# Tuning a minibinder against a WYL domain-containing protein

The target is a WYL domain-containing protein from Pirellulaceae.

Target sequence: MNRIKSSQQASSRSHAISRVRQQVSKAMRDPDRWVIRITYRDADGVVTDRRVSPTRWKNDYLFRALCTGRGDHRQFDIRRIESIKLDNAADVLMHEGVIKK

Starting binder: NRFVELITEQLERFDRRLEERDEDEDDELEEEIRRKARVLREEIQEYQRSSRSRESLISLFPRLRVIVILWDMLNDRIQ

Here is the predicted structure of the unmutated complex.
Amino acid sequence: MNRIKSSQQASSRSHAISRVRQQVSKAMRDPDRWVIRITYRDADGVVTDRRVSPTRWKNDYLFRALCTGRGDHRQFDIRRIESIKLDNAADVLMHEGVIKK
Amino acid sequence: NRFVELITEQLERFDRRLEERDEDEDDELEEEIRRKARVLREEIQEYQRSSRSRESLISLFPRLRVIVILWDMLNDRIQ
């Protein structure tokens, strides 16, 4: 008897990774309109919320992105992204830059 | 604007790293990075003296992205 749960989990994870890849690519192709908002699990297991502008792929899983909140450029692994949403780039830039007098 | 301040800090890092390469000379990619960074610094100063509109801020972002992409290409080539 085959393990249907195992097959469904593998397929579900593959679809999730494929969806993340598509969203990252969409923001990379139209960076004036989109950034991505992600929750990201680093190698130490710490989950953070980040808003980033993807700039290029390194391979099928790794991409480089400009971090709008930190101003630095770093690498992310789509397999460690736990959630992803496209946000309007201008809105994110205005939010990150708002400083009360 | 905090994002603009962070971009300015990133440009200062690029300048320091490029100064460490004083023996290289020149390299079209490095020269292009220097030229684009100089223009972007002038545009940031102009933005900070202006009404700081949404359109002005949006226009700086693609310019930073190009510099960051060029810098990554330079680092990939020179290790």
């Amino acid at each position: 008897m085959n393990r249907i749960k195992s097959s469904q989990q593998a397929s579900s994870r593959s679809h999730a990774i494929s969806r993340v890849r598509q969203q990252v690519s969409k923001a990379m192709r139209d960076p004036d309109r989109w950034v991505i908002r992600i929750t990201y699990r680093d190698a130490d297991g710490v989950v953070t919320d980040r808003r980033v502008s993807p700039t290029r792929w390194k391979n099928d899983y790794l991409f480089r992105a400009l971090c709008t909140g930190r101003g630095d450029h770093r690498q992310f692994d789509i397999r460690r992204i736990e959630s992803i949403k496209l946000d309007n780039a201008a809105d994110v830039l205005m939010h990150e830059g708002v400083i009360k007098k | 604007n905090r994002f603009v301040e962070l971009i300015t800090e990133q440009l200062e890092r690029f300048d320091r790293r490029l100064e460490e390469r004083d023996e290289d000379e020149d390299d079209e990619l490095e020269e292009e990075i220097r030229r684009k960074a100089r223009v972007l610094r002038e545009e940031i100063q102009e933005y900070q003296r202006s009404s700081r509109s949404r359109e002005s801020l949006i226009s700086l972002f693609p310019r930073l992205r190009v510099i960051v992409i060029l810098w990554d290409m330079l680092n990939d080539r020179i290790q």

All structures and binding effects here are computed estimates, untested by experiment.

## 1. F3N/D72L

Q: Binder Phe3 rests on target Leu93, while binder Asp72 forms salt bridges with target Arg56 and Arg64 and a hydrogen bond with His73. Is predicted binding with F3N/D72L tighter, looser or the same?

A: Much looser, and the model cannot place the binder reliably. Losing a hydrophobic contact and a charge between two arginines could both hurt. The starting binder remains the working design.

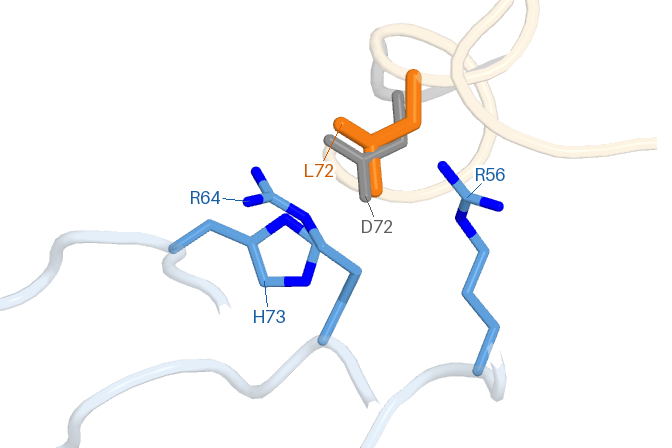
D72L overlaid on the earlier pose near target Arg56, Arg64 and His73, with the old side chain gray, the new one orange and target residues blue. Throughout, dashed lines are the polar contacts of just the one model drawn; only those that persist from model to model count as bonds in the text.

## 2. F3P/R54K

Q: Besides Phe3, this variant changes Arg54, which lies against target Ala90 and Met94 and pairs with Asp91. Is F3P/R54K likely to gain or lose affinity?

A: Likely to lose it, and again no trustworthy pose emerges. Lysine keeps the charge, so suspicion falls on proline, which removes the ring and may disturb helix 1.

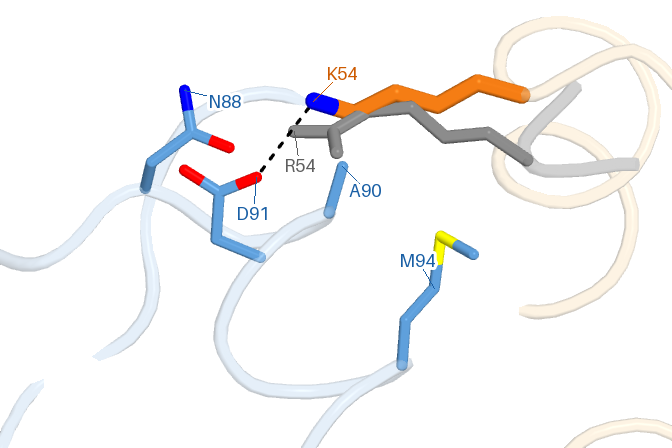
R54K beside target Asn88, Ala90, Asp91 and Met94.

## 3. E5R/P62R

Q: Glu5 has no lasting target contact, and Pro62, in helix 3, only grazes target Asp32. How does E5R/P62R affect predicted binding strength?

A: It increases greatly, making this the working design. Arg62 forms a salt bridge with Asp32, binder Ile58 gains contacts with target Asp32 and Ala89, and Arg5 stays unengaged. The new charge pair and relief from a mid-helix proline are plausible causes, though neither mutation is tested alone.

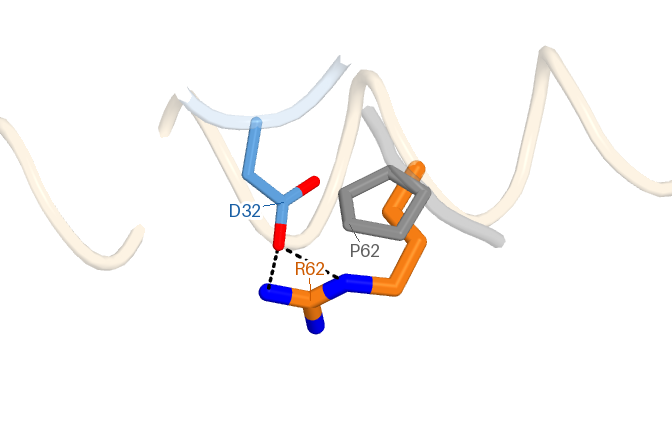
P62R next to target Asp32.

## 4. N1F/L6V/L64M/D76E

Q: Asn1 now lacks a steady partner. Leu6 touches target Gly69 and Arg70, Leu64 touches Leu66, and Asp76 pairs with Arg56. What is the predicted verdict on N1F/L6V/L64M/D76E?

A: Tighter, and all four mutations join the working design. Phe1 reaches target Met94, Val6 adds Gly71, and Met64 and Glu76 keep their predecessors' partners. The extra packing may explain the gain.

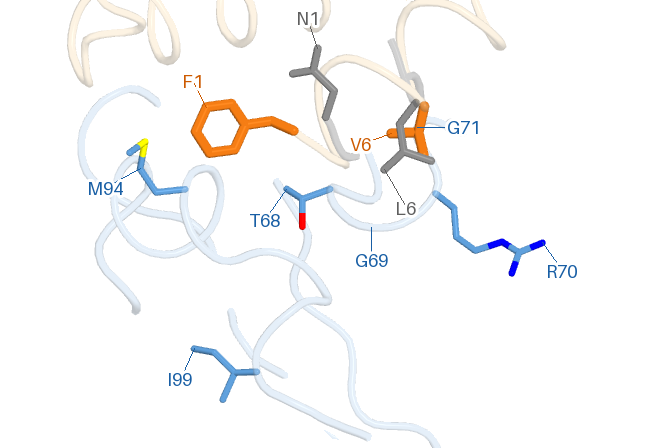
L6V and N1F with target residues including Gly69, Arg70, Gly71 and Met94.

## 5. R2I/V68A

Q: Arg2 hydrogen-bonds to the backbone of target Gly69 and leans on Gly97, while Val68 touches target Leu66 and His73. Should we expect R2I/V68A to gain or lose affinity?

A: A loss is expected, so it is set aside. Ile2 gives up the hydrogen bond and only brushes the target's tail. Ala68 keeps His73 but loses Leu66. Which loss matters, if either, is unclear.

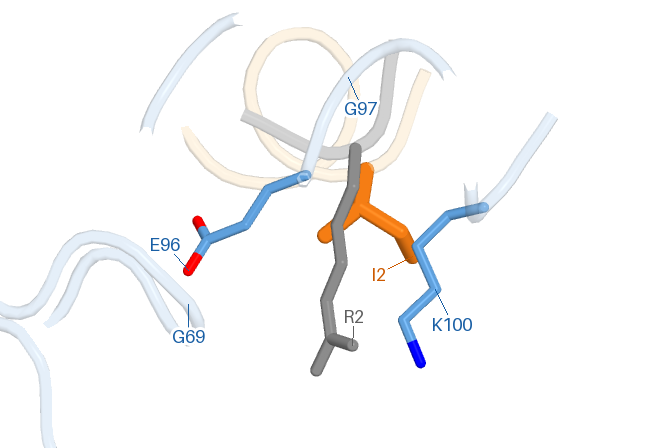
R2I near target Gly69, Glu96, Gly97 and Lys100.

## 6. R2I/R54P

Q: R2I returns with a change at Arg54, which contacts target Asn88, Ala90, Asp91 and Met94. What does R2I/R54P do to modeled binding strength?

A: It is about unchanged, and the working design stays. Ile2 meets target Glu96, while Pro54 hardly reaches Ala90 and Met94. Both arginines seem dispensable, and proline may be tolerated because it sits at the start of helix 3.

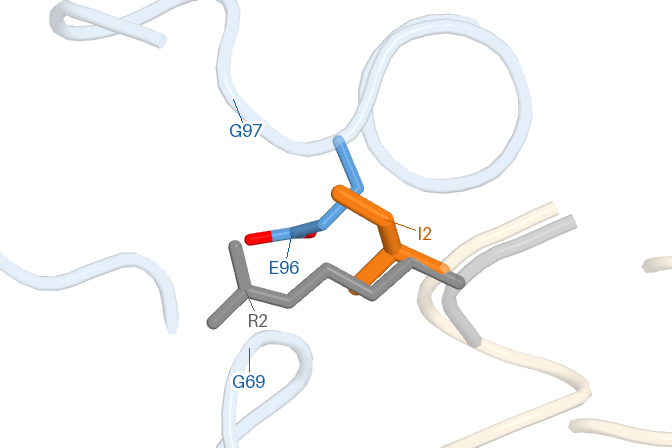
R2I with target Gly69, Glu96 and Gly97.

## 7. F1M/V6L/R54Y/I58V

Q: Phe1 touches target Met94, Val6 the Gly69–Gly71 loop, Arg54 the patch around Asp91, and Ile58 target Asp32, Ala89 and Ala90. Is F1M/V6L/R54Y/I58V predicted to bind tighter, looser or the same?

A: Looser, so it is dropped. Met1 keeps Met94, but Leu6 loses Gly71, Val58 loses Ala89, and Tyr54 makes no polar bonds. Since Pro54 is tolerated without those bonds, poorer packing is the likelier explanation.

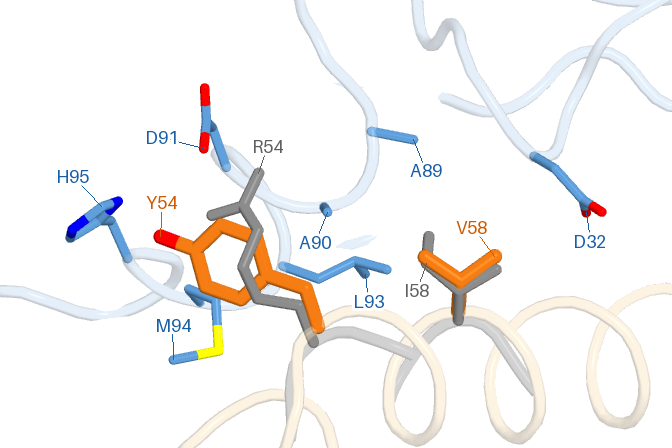
R54Y and I58V with target residues including Asp32, Ala89, Ala90, Asp91 and Met94.

## 8. R2L/V6M

Q: Arg2 and Val6 both contact the target loop beginning at Gly69. Is R2L/V6M likely to gain or lose affinity?

A: Likely to lose it, and the working design holds. Leu2 makes a backbone hydrogen bond with target Gly97, and Met6 retains only Arg70. Compact valine may fit this loop better than long methionine.

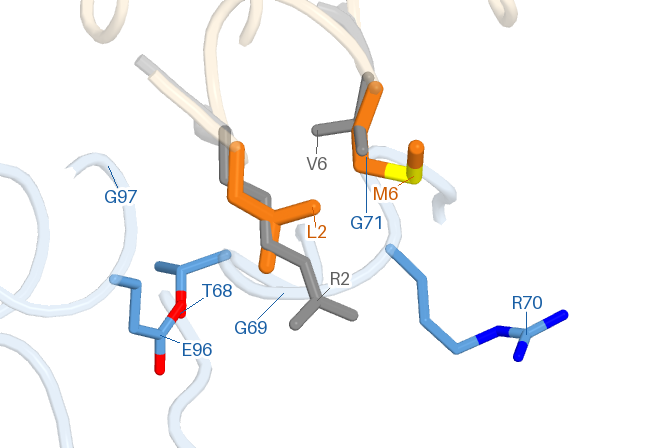
R2L and V6M near the target's Thr68–Gly71 stretch, Glu96 and Gly97.

## 9. Q10H/R13E

Q: In helix 1, Gln10 hydrogen-bonds to the backbone of target Gly71, and Arg13 skims target Arg70. What is the predicted impact of Q10H/R13E?

A: Binding strength falls sharply, and neither mutation is kept. His10 preserves the hydrogen bond and Glu13 has no stable partner, so the contacts do little to explain the drop.

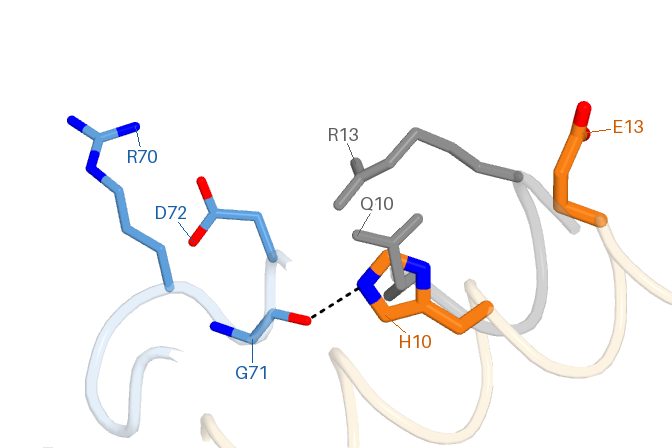
Q10H and R13E beside target Arg70, Gly71 and Asp72.

## 10. F3M/R65Q

Q: Phe3 sits against target Thr68 and Leu93. Arg65 touches target Pro31 and Thr55 and hydrogen-bonds to Ser53 and the Pro54 backbone. Does F3M/R65Q make predicted binding tighter, looser or the same?

A: Far looser, so it is discarded. Met3 keeps both partners, whereas Gln65 touches Thr55 and Leu66 but loses both hydrogen bonds. Arginine's reach and hydrogen-bond donors probably matter here, although Met3 may share the blame.

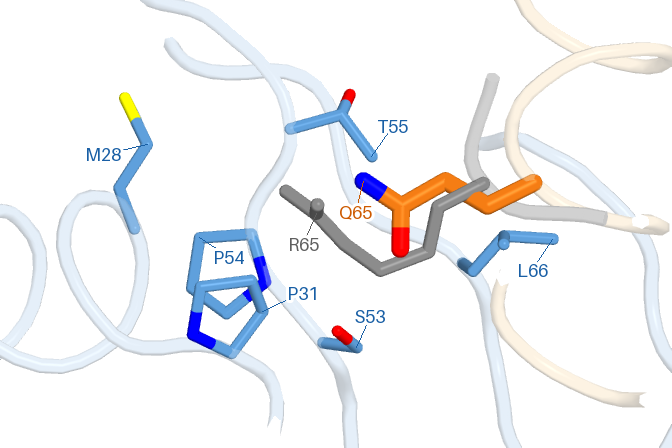
R65Q with target residues including Pro31, Ser53, Pro54, Thr55 and Leu66.

## 11. M64R/D72N

Q: Met64 rests on target Leu66, and binder Asp72 bridges target Arg56 and Arg64. Would M64R/D72N be expected to gain or lose affinity?

A: To lose a great deal, leaving no dependable pose and nothing to carry forward. Asparagine has aspartate's shape without its charge, and the new arginine brings positive charge to a hydrophobic contact. Either could be responsible.

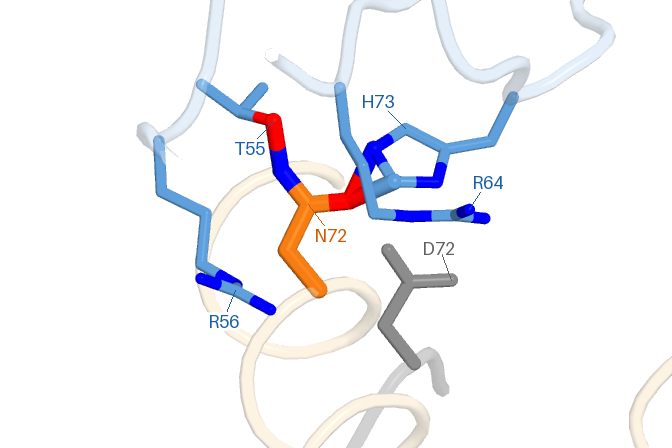
D72N near target Thr55, Arg56, Arg64 and His73.

## 12. R2S/L57Y/I58H/V68T

Q: Along with Arg2, this variant replaces Leu57 (on target Leu93 and Met94), Ile58 (on Asp32, Ala89 and Ala90) and Val68 (on Leu66 and His73). How does modeled binding respond to R2S/L57Y/I58H/V68T?

A: It weakens greatly, and the variant is dropped. Tyr57 keeps its partners, but Ser2 and His58 make only glancing contact, and both Thr68 and Met64 lose target Leu66. Bulkier, more polar groups at 57 and 58 may unseat helix 3.

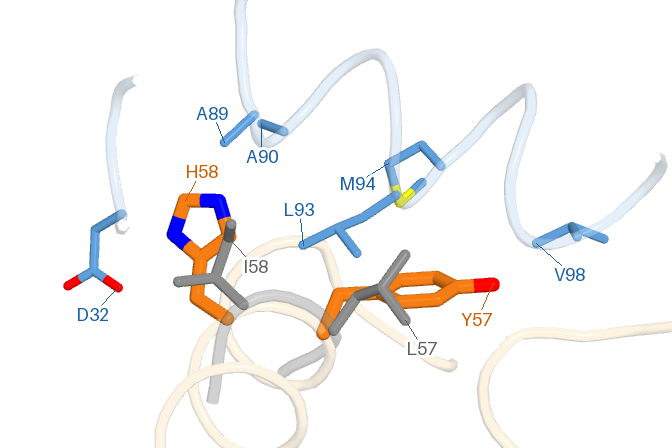
L57Y and I58H with target residues including Asp32, Ala90, Leu93 and Met94.

## 13. R2I/Q10T/R13E/N75I

Q: Arg2, Gln10 and Arg13 face the target's Gly69–Gly71 loop, while Asn75 has no regular partner. What is the predicted verdict on R2I/Q10T/R13E/N75I?

A: About the same, so the working design stays. Thr10 keeps the Gly71 hydrogen bond, Ile2 makes only faint contact, and Glu13 and Ile75 make none that lasts. Tolerance of R13E here hints that His10 was the problem in variant 9.

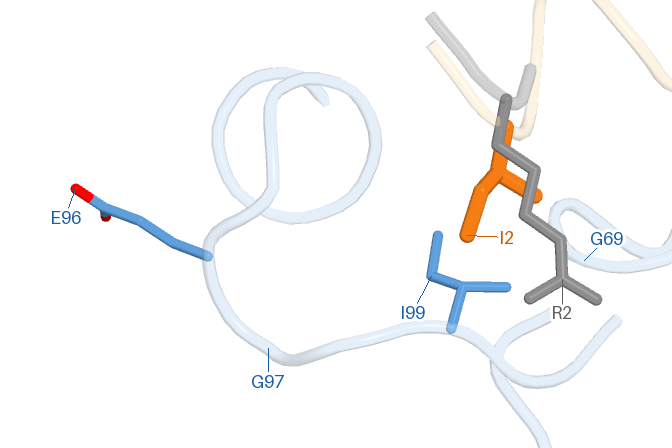
R2I near target Gly69, Glu96, Gly97 and Ile99.

## 14. F3M/D72P

Q: Phe3 contacts target Thr68 and Leu93, and binder Asp72 engages Arg56, Arg64 and His73. Is F3M/D72P likely to gain or lose affinity?

A: Likely to lose heavily, and it is not kept. Met3 again holds its partners, but Pro72 forms no salt bridges, scarcely meets His73 and may bend the helix. All three replacements of Asp72 remove its charge and accompany large predicted losses.

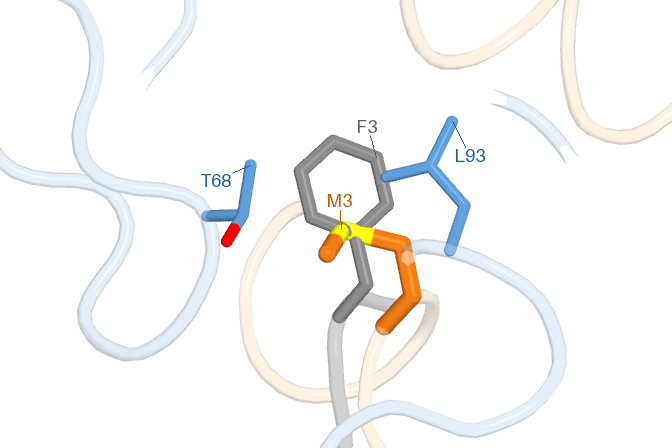
F3M against target Thr68 and Leu93.

## 15. L57M/F61H

Q: Leu57 lies on target Leu93 and Met94, and Phe61 on target Ser53, Leu66 and Leu93. What does L57M/F61H do to predicted binding strength?

A: It increases, giving a new working design. Met57 keeps the same partners. His61 leaves Leu66 but hydrogen-bonds to Ser53 and the Pro31 backbone, while binder Gln10 picks up target Asp72 and His73. Histidine plausibly suits this partly polar site by combining a ring with hydrogen bonding, though Met57 may contribute.

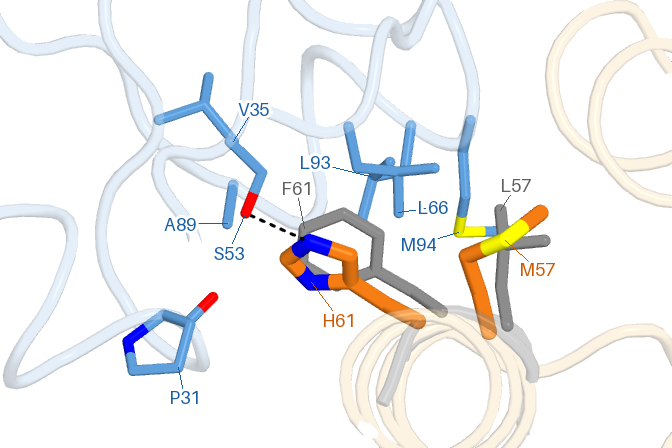
F61H and L57M with target residues including Pro31, Ser53, Leu66, Leu93 and Met94.

## 16. F3R/S53R

Q: Phe3 now touches target Leu66, Thr68 and Leu93, while binder Ser53, in a loop, grazes target Met94. Is F3R/S53R predicted to be tighter, looser or the same?

A: Much looser, so it is set aside. Arg3 leaves that patch and only brushes target Gly97, and Arg53 finds no steady partner. A charged side chain is probably a poor substitute for the ring between two leucines.

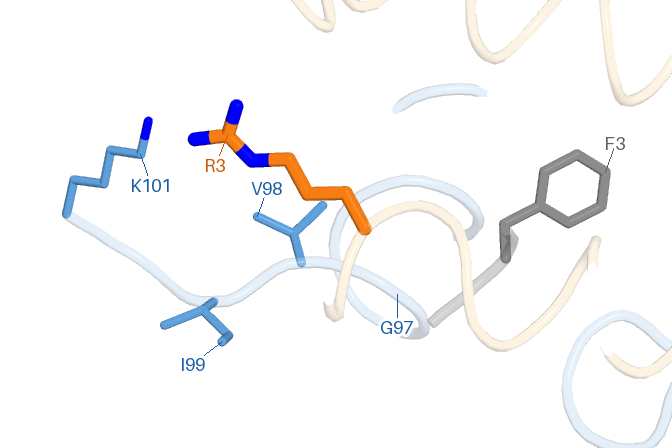
F3R, with the old binder overlaid on the new pose, near target Gly97, Val98, Ile99 and Lys101.

## 17. R54P/V68A

Q: Arg54 now pairs with target Glu96 as well as Asp91, and Val68 touches only target His73. Should we expect R54P/V68A to gain or lose affinity?

A: Neither; affinity probably holds, and the working design stays. Pro54 sheds the salt bridges, while Ala68 keeps His73 and adds a backbone hydrogen bond to it. Arg54's bridges again seem to add little, perhaps because they are exposed to water.

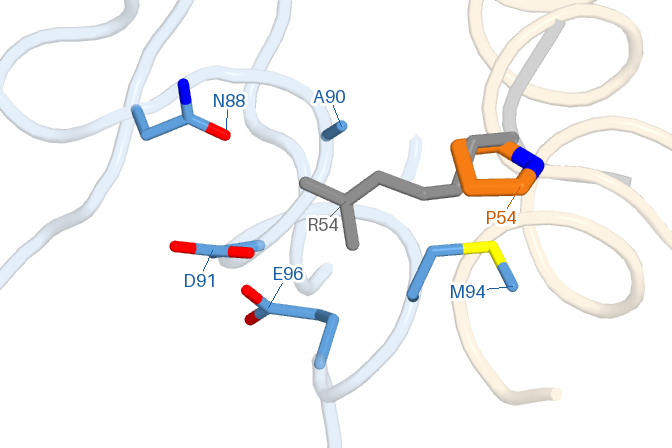
R54P beside target Asn88, Ala90, Asp91, Met94 and Glu96.

## 18. S53T/V68A

Q: Binder Ser53 lightly touches target Met94, and Val68 rests on target His73. What is the predicted impact of S53T/V68A?

A: Binding strength is essentially unaffected, and neither mutation is adopted. Thr53 stays peripheral, and Ala68 again holds His73. With R2I and V68A each tolerated elsewhere, the loss in variant 5 may reflect their combination or its earlier background.

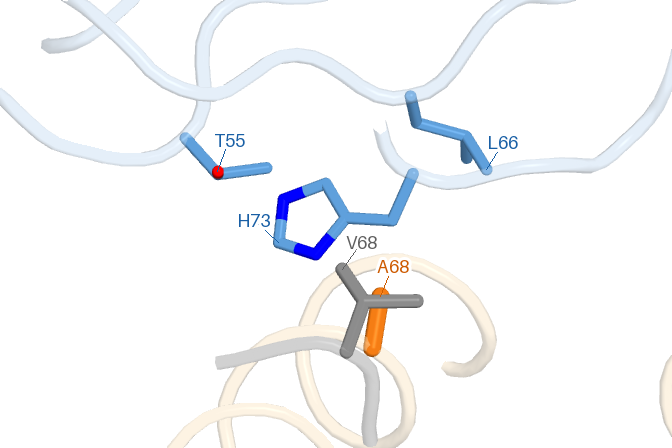
V68A near target Thr55, Leu66 and His73.

## What this target wants

The best design is variant 15, which carries N1F/E5R/L6V/L57M/F61H/P62R/L64M/D76E. It is predicted to bind far better than the start, with a confidently modeled interface.

Final binder: FRFVRVITEQLERFDRRLEERDEDEDDELEEEIRRKARVLREEIQEYQRSSRSRESMISLHRRMRVIVILWDMLNERIQ

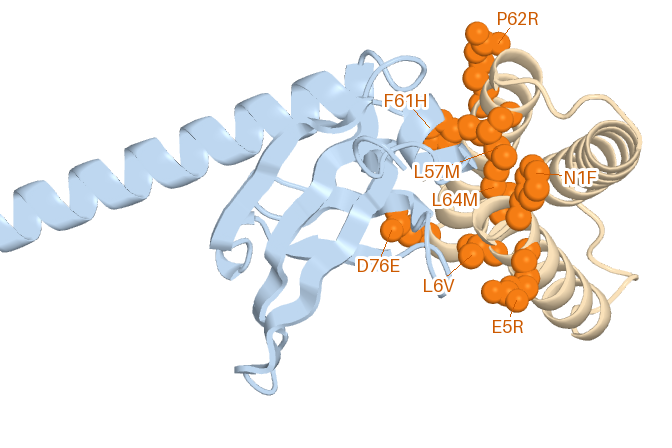
The final complex, with the target pale blue, the binder pale orange and side chains that differ from the start as orange spheres.

Every variant changes several residues, so preferences at single positions are inferences. Along binder helix 3, the predictions favor aspartate at 72 facing target Arg56 and Arg64, an acid at 76 for Arg56, and arginine at 62 for Asp32. Histidine at 61 and arginine at 65 supply hydrogen bonds around target Pro31, Ser53 and Pro54.

The favored hydrophobic contacts are binder Phe3 against target Leu66 and Leu93, Met57 on Leu93 and Met94, Ile58 on Ala90, and Met64 on Leu66. Valine at 6 and glutamine or threonine at 10 appear to suit the target loop around Gly71. Binder positions 2, 13, 53, 54 and 68 are more forgiving.

The predictions argue against removing the charge at binder position 72, replacing Phe3 or Arg65, and putting histidine at 10 or strongly polar side chains at 58 and 64.